# Mutating a minibinder against a Pseudomonas phage tail assembly chaperone

Target, a phage tail assembly chaperone from Pseudomonas (possibly one domain of it): ELASRQWLRERHRDEQDLGRPTTLTNELFTELLAYLQALRDWPQTEAFPDSLLRPAPPSWIDLYTQ

Starting minibinder: SKYHRRAMAAEANGASAKELQDFINELNGVIEDLASSIYKYSKMITKLEAMAKGGDGKILRRIAKLQRESDGMMAFLLELQDLVEFLEKLIAAQ

The two are predicted to dock like this:
């Protein structure tokens, strides 16, 4: 699941580099980046390793990952 | 991953609660090692980002490499947490 979300970030960047219409709007892309950054920071928080407190993906993420 | 296959085999073979707990302890150790590595990468990336203000291509390539490695470590960490949860449920079902 996480790998597909990381791939979605890379897809957006590739689409921008190729000058194609992007799959995600800039707003959704920003939310994706914030989520991935929060996950990277999570092991350094007092909440780690409690998976109930792990940053959650954006609510819309399943519309774009399969 | 090899851990995923081991978890599936443990279920299929009816592993004991002790065997399951030993496996969970092993996974938690790897999770801790991954968390430590991700933290180190985060600090290195922050320092390199400060140095890259002038657009140094060599530094930017190092940042990208560290980001890719950190992304991989995070993906693996989350897989292992899912396996720990799976194994805990197997123990609870006994």
């Amino acid at each position: 699941e996480l790998a597909s979300r990381q791939w979605l970030r890379e897809r957006h960047r590739d689409e921008q580099d190729l000058g194609r219409p992007t799959t995600l709007t800039n707003e959704l892309f920003t939310e994706l980046l914030a989520y991935l950054q929060a996950l990277r920071d999570w092991p350094q928080t007092e909440a780690f390793p409690d998976s109930l407190l792990r940053p959650a993906p954006p609510s819309w993420i399943d519309l774009y990952t399969q | 991953s090899k851990y995923h296959r081991r978890a599936m085999a443990a279920e299929a073979n009816g592993a004991s609660a002790k065997e399951l707990q030993d496996f969970i302890n092993e996974l938690n150790g790897v999770i801790e090692d991954l968390a430590s590595s991700i933290y180190k990468y985060s600090k290195m990336i922050t320092k390199l980002e400060a140095m890259a203000k002038g657009g140094d291509g060599k530094i930017l390539r190092r940042i990208a490499k560290l980001q890719r490695e950190s992304d991989g470590m995070m993906a693996f960490l989350l897989e292992l947490q899912d396996l720990v949860e799976f194994l805990e449920k197997l123990i609870a079902a006994q």

All structures and binding effects here are computational predictions, with no experimental measurements used.

## S70->T

Problem: What does S70->T, in the binder's helix 3, do to the starting design?

Solution: It is predicted to strengthen binding, and the mutant becomes the current lead. Serine only grazes target R40, whereas threonine rests against it. The extra methyl group probably suits the nonpolar stem of the arginine.

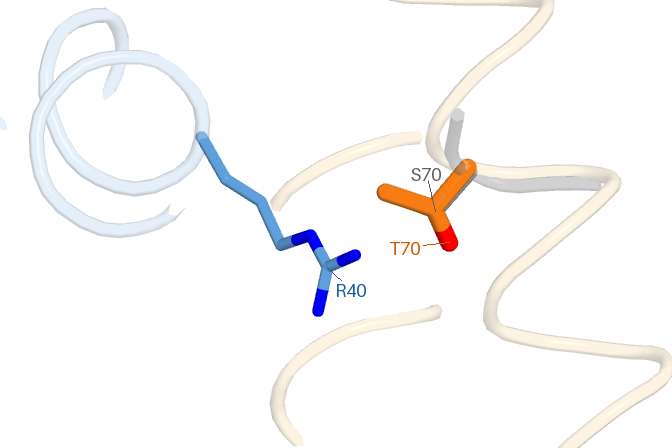
S70->T beside target R40, with the old side chain gray, the new one orange and target residues blue. Each close-up shows one of several predicted models, with close polar atoms joined by dashes; the text goes by what most predictions agree on, which may be fewer bonds.

## A75->D

Problem: How does the current lead respond to A75->D in helix 3?

Solution: Computed binding goes down, and the mutation is dropped. Alanine lies at the edge of target L2, while the aspartate mutant cannot be placed reliably. A charge beside that leucine may be costly to shield from water.

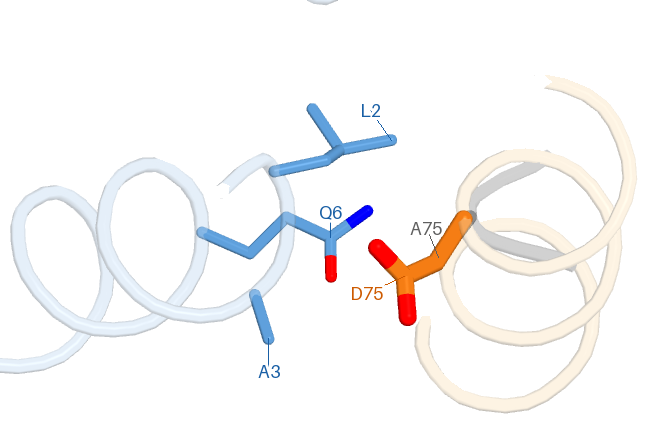
A75->D with target L2, A3 and Q6.

## E32->D

Problem: Does E32->D, shortening an acidic side chain in helix 2, matter?

Solution: Computed binding is about the same, so E32 stays. Both residues only brush target F48, suggesting that this side chain contributes little at either length.

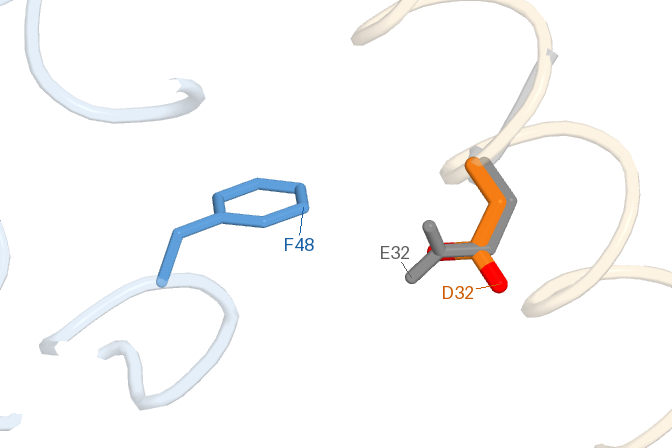
E32->D near target F48.

## N28->E + T70->S

Problem: What happens with N28->E + T70->S, in helices 2 and 3?

Solution: The pair underperforms in silico and is discarded. Position 28 has no lasting hold on the target with either residue, and serine at 70 gives up the closer contact with target R40. That fits the earlier preference for threonine, although N28->E is not tested alone.

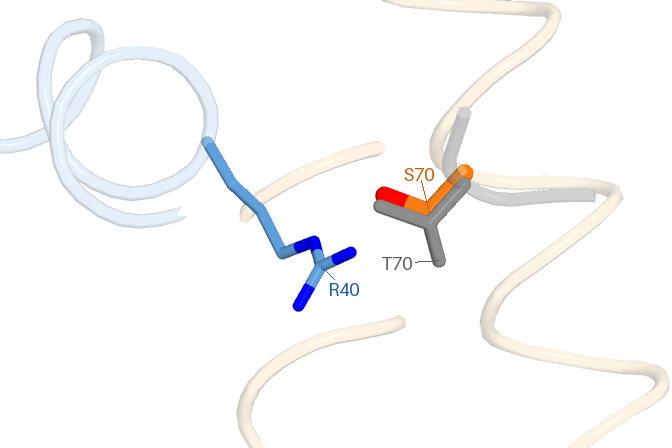
T70->S beside target R40.

## Q67->L

Problem: What is the effect of a nonpolar substitution in helix 3, Q67->L?

Solution: It is expected to hurt, so Q67 remains. Glutamine lightly touches target R40, and leucine yields no dependable model of the complex. A side chain able to hydrogen bond may be better company for the arginine's charged tip.

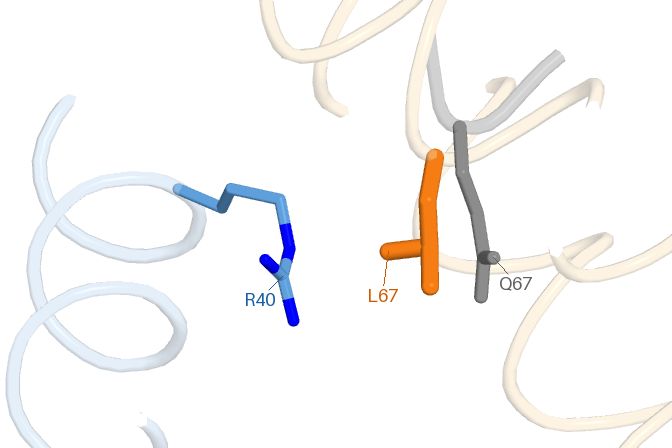
Q67->L beside target R40.

## L77->V

Problem: How does L77->V, a smaller hydrophobic residue in helix 3, fare?

Solution: Computed binding goes up, making this the current lead. Leucine lay against target F48, while valine has no persistent contact, and the binder shifts. Binder I31 and A35 now meet target P49, and I38 meets P43. Meanwhile, T70 loses target R40, and D71 loses its backbone hydrogen bond to Q6 and salt bridge with R9. The benefit may come from the new seating of helix 2.

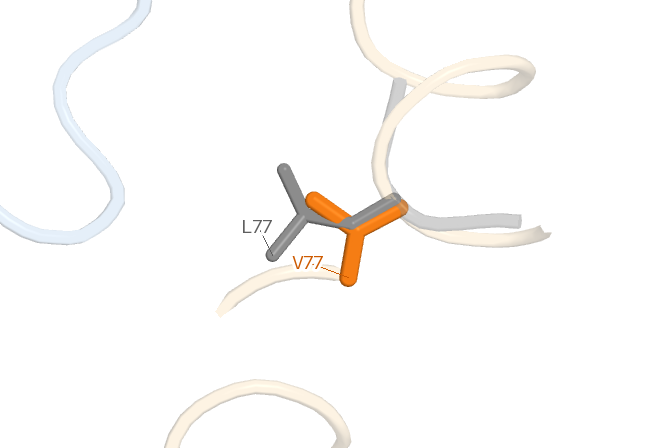
L77->V, with the old binder laid onto the new pose and no target residue close enough to draw.

## I38->L

Problem: What comes of swapping isomers in helix 2 with I38->L?

Solution: The mutant outperforms the current lead in silico and replaces it. Both side chains sit against target P43 and F48, but contacts appear elsewhere: binder S42 with target Q44, M74 with L39, and a backbone hydrogen bond between L78 and R54. Leucine's different branching may let the surfaces settle together more closely.

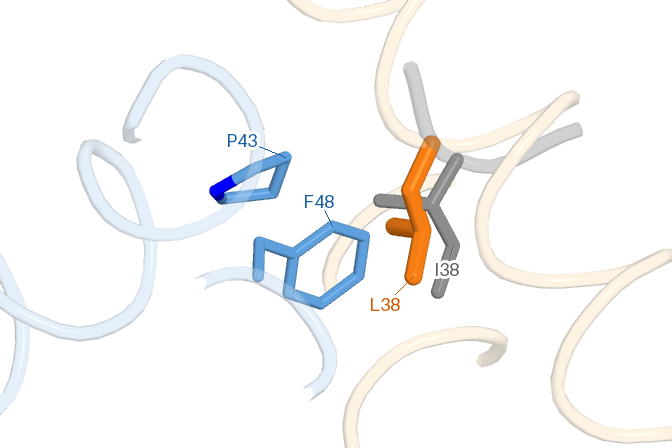
I38->L with target P43 and F48.

## Y39->F

Problem: What does removing a hydroxyl from helix 2 with Y39->F do?

Solution: Predicted binding hardly moves, and Y39 is retained. Either ring leans on target Q44, so the hydroxyl appears dispensable.

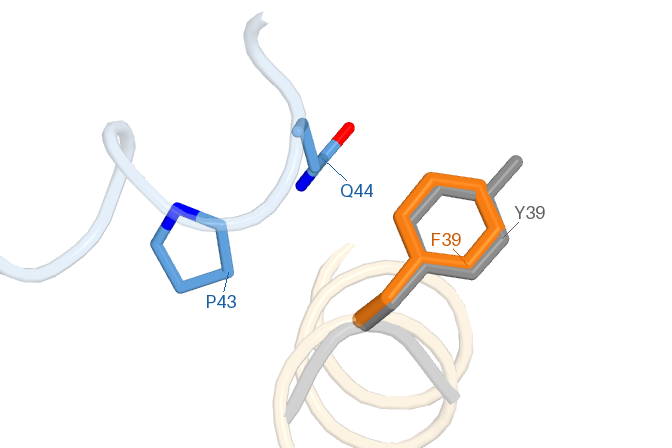
Y39->F with target P43 and Q44.

## L78->Y

Problem: How does L78->Y in helix 3 affect the current lead?

Solution: It is predicted to weaken binding sharply and is not adopted. Binder L78 contacts target L2 and R54, with a backbone hydrogen bond to the latter. The tyrosine mutant has no reliable placement, so one can only infer that the larger ring is poorly accommodated among its present neighbors.

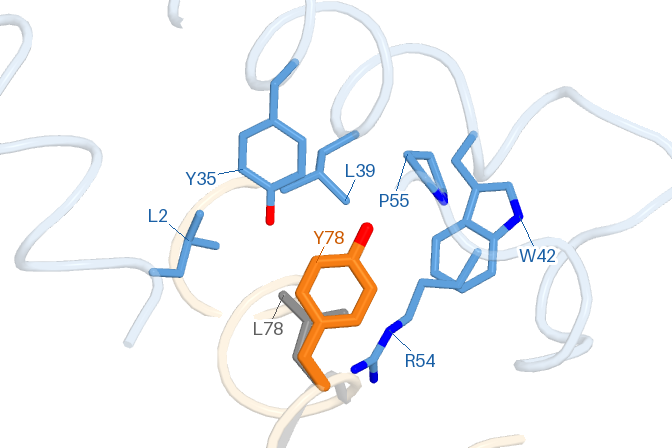
L78->Y laid onto the earlier design's pose, with target L2, Y35, L39, W42, R54 and P55.

## K43->V

Problem: What follows from K43->V in helix 2?

Solution: Computed binding falls steeply, so K43 stays. Lysine only skims target Q44, and the valine mutant's position is uncertain. So light a contact does not explain the drop, though valine's lower helix propensity might contribute.

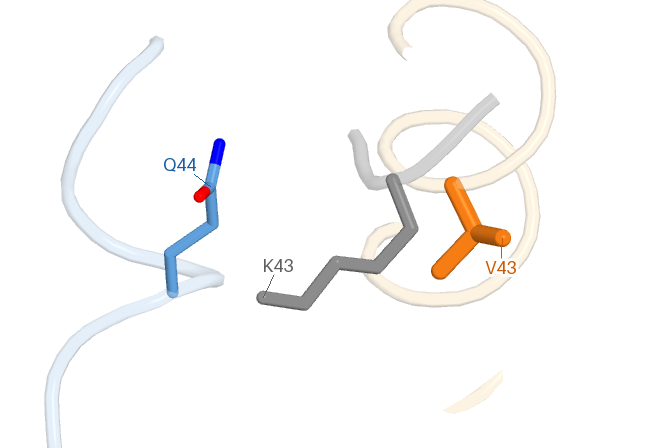
K43->V laid onto the earlier design's pose, with target Q44.

## V77->F

Problem: What does an aromatic ring in helix 3, V77->F, bring?

Solution: The mutant roughly ties with the current lead in silico, and V77 stays. Phenylalanine reaches target W42, F48 and P49, which valine does not engage. However, binder I31 loses target P49, and D71 loses a hydrogen bond to Q6. The gains and losses may cancel.

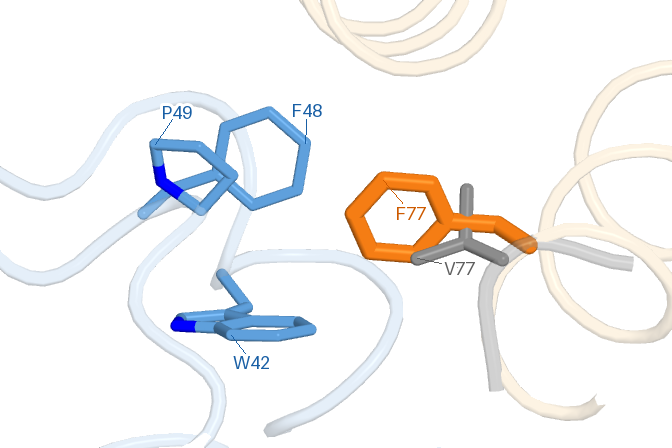
V77->F with target W42, F48 and P49.

## S42->K

Problem: How does the binder take S42->K in helix 2?

Solution: This mutation is expected to hurt badly and is rejected. Serine nestles against target Q44 and hydrogen bonds to it, whereas lysine gives no trustworthy arrangement of the complex. A long, charged chain probably cannot reproduce that close polar fit.

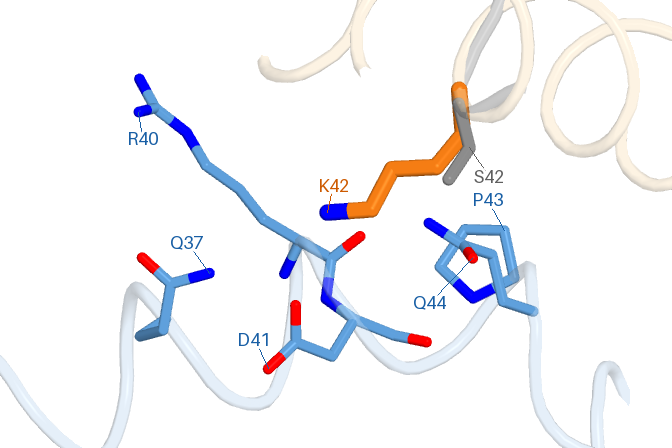
S42->K laid onto the earlier design's pose, with target Q37, R40, D41, P43 and Q44.

## I31->L

Problem: What is the result of I31->L, another isomer swap in helix 2?

Solution: The mutant underperforms by a wide margin in silico, so I31 is kept. Leucine lacks isoleucine's contact with target P49, and the backbone hydrogen bond between binder L78 and target R54 disappears. V77->F also separated I31 from P49 without a penalty, so that loss alone seems an incomplete explanation.

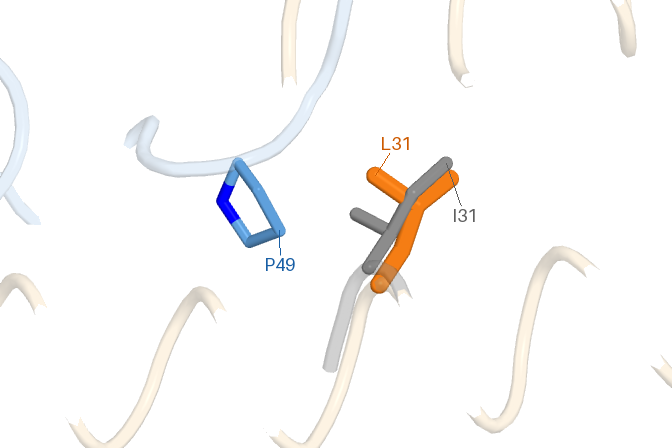
I31->L near target P49.

## S42->K + L78->Y

Problem: What do S42->K + L78->Y do together?

Solution: Computed binding drops heavily, and the current lead stands. The pair replaces the binder residues that hold target Q44, L2 and R54, and the resulting complex is too uncertain to interpret. Each mutation was unfavorable alone, and neither compensates for the other.

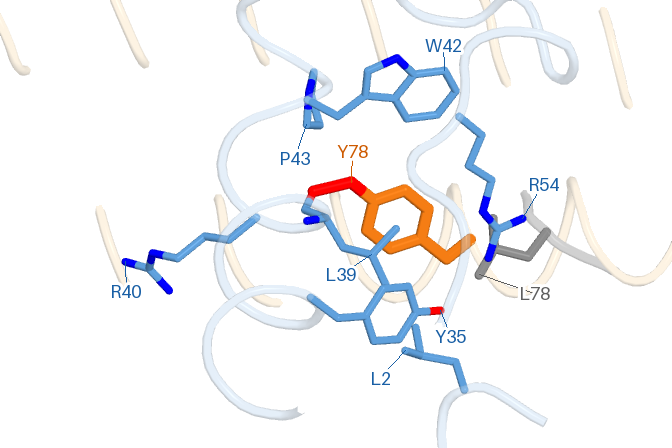
L78->Y with target L2, Y35, L39, R40, W42, P43 and R54.

## F76->A

Problem: What happens when F76->A removes a ring from helix 3?

Solution: Predicted binding is essentially unchanged, and F76 remains. Neither residue consistently touches the target, which likely explains the tolerance. A new hydrogen bond between binder Q67 and target R40 brings no clear advantage.

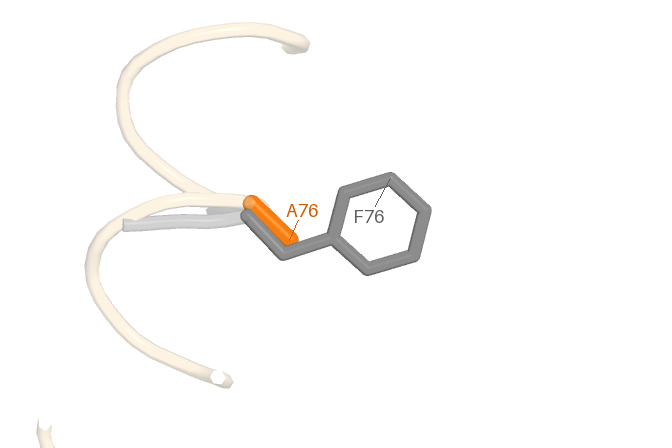
F76->A, with no target residue close enough to draw.

## V77->F + L78->Y

Problem: How do the adjacent mutations V77->F + L78->Y fare?

Solution: Together they are predicted to strengthen binding greatly, and the mutant becomes the current lead. Binder F77 lies against target W42, F48 and P49, where valine had no hold. Y78 preserves leucine's contacts with L2 and R54 and adds a hydrogen bond to R5. Binder A75 meets target A3, while D71 regains its salt bridge with R9 and switches to a backbone hydrogen bond with Q6. I31 and A35 let go of target P49.

On this same background, V77->F alone was neutral and L78->Y alone was very unfavorable, so the gain belongs to the pair. Phenylalanine may seat helix 3 in a way that gives tyrosine room.

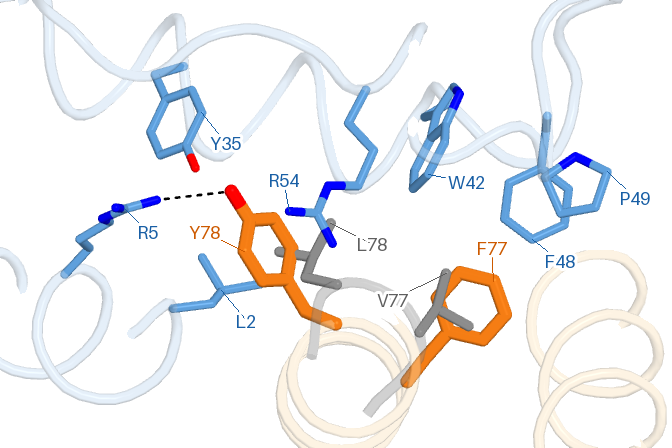
V77->F + L78->Y with target L2, R5, Y35, W42, F48, P49 and R54.

## D71->W + A75->Y

Problem: What is the effect of D71->W + A75->Y in helix 3?

Solution: Computed binding goes far down, and the pair is discarded. Binder W71 touches target L2, Q6, L36 and L39, and Y75 extends alanine's A3 contact to L2 and Q6. Elsewhere, binder A35 meets target P49, E49 pairs with R40, and Y78 hydrogen bonds to Y35. Yet D71's salt bridges with R9 and R40 and its backbone hydrogen bond to Q6 are gone. That loss may outweigh the added contacts, although neither mutation is tested alone.

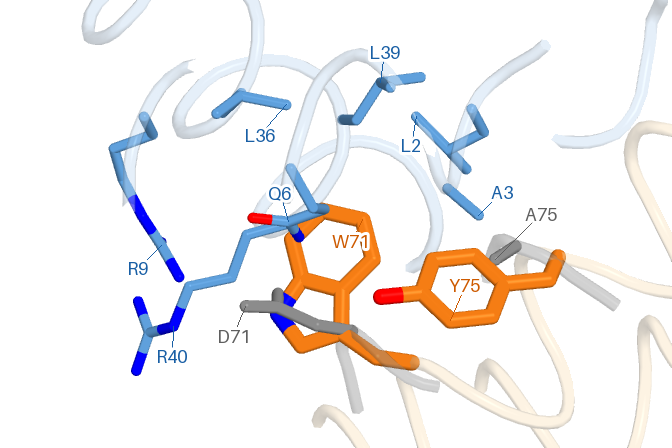
D71->W + A75->Y with target L2, A3, Q6, R9, L36, L39 and R40.

## The resulting design

The best design overall carries I38->L + S70->T + L77->F + L78->Y. It far outperforms the start in silico, with a confidently modelled interface.

Final sequence: SKYHRRAMAAEANGASAKELQDFINELNGVIEDLASSLYKYSKMITKLEAMAKGGDGKILRRIAKLQRETDGMMAFFYELQDLVEFLEKLIAAQ

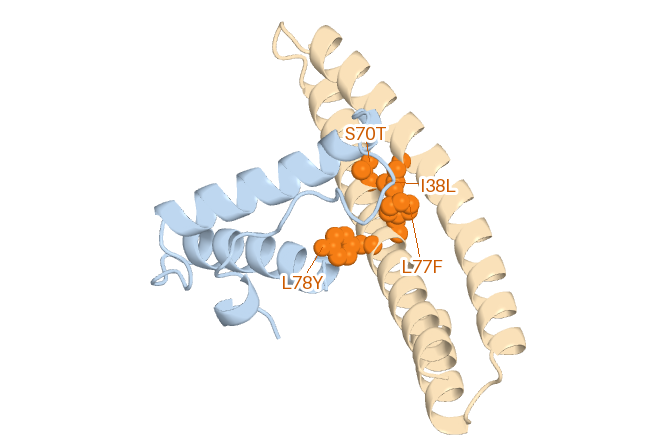
The final complex, with the target pale blue, the binder pale orange and side chains that differ from the start as orange spheres.

## What this target wants

The predictions favor hydrophobic coverage of target L2, W42, P43, F48 and P49, supplied by binder L38, M74 and the aromatic pair F77 and Y78, with A35 also against F48. Y78 is favored alongside F77, but not V77.

Polar partners surround this patch. Acidic D71 pairs with target R9 and R40, Y78 hydrogen bonds to R5, and Q81 and D82 engage R54. Target Q44 is held by the small hydroxyl-bearing S42 and T46, by K43, and by a ring at 39. Binder positions 32 and 76 appear to matter little.

The predictions favor keeping I31 and argue against lysine at 42, valine at 43, leucine at 67, aspartate at 75, and bulky aromatics at 71 and 75 together.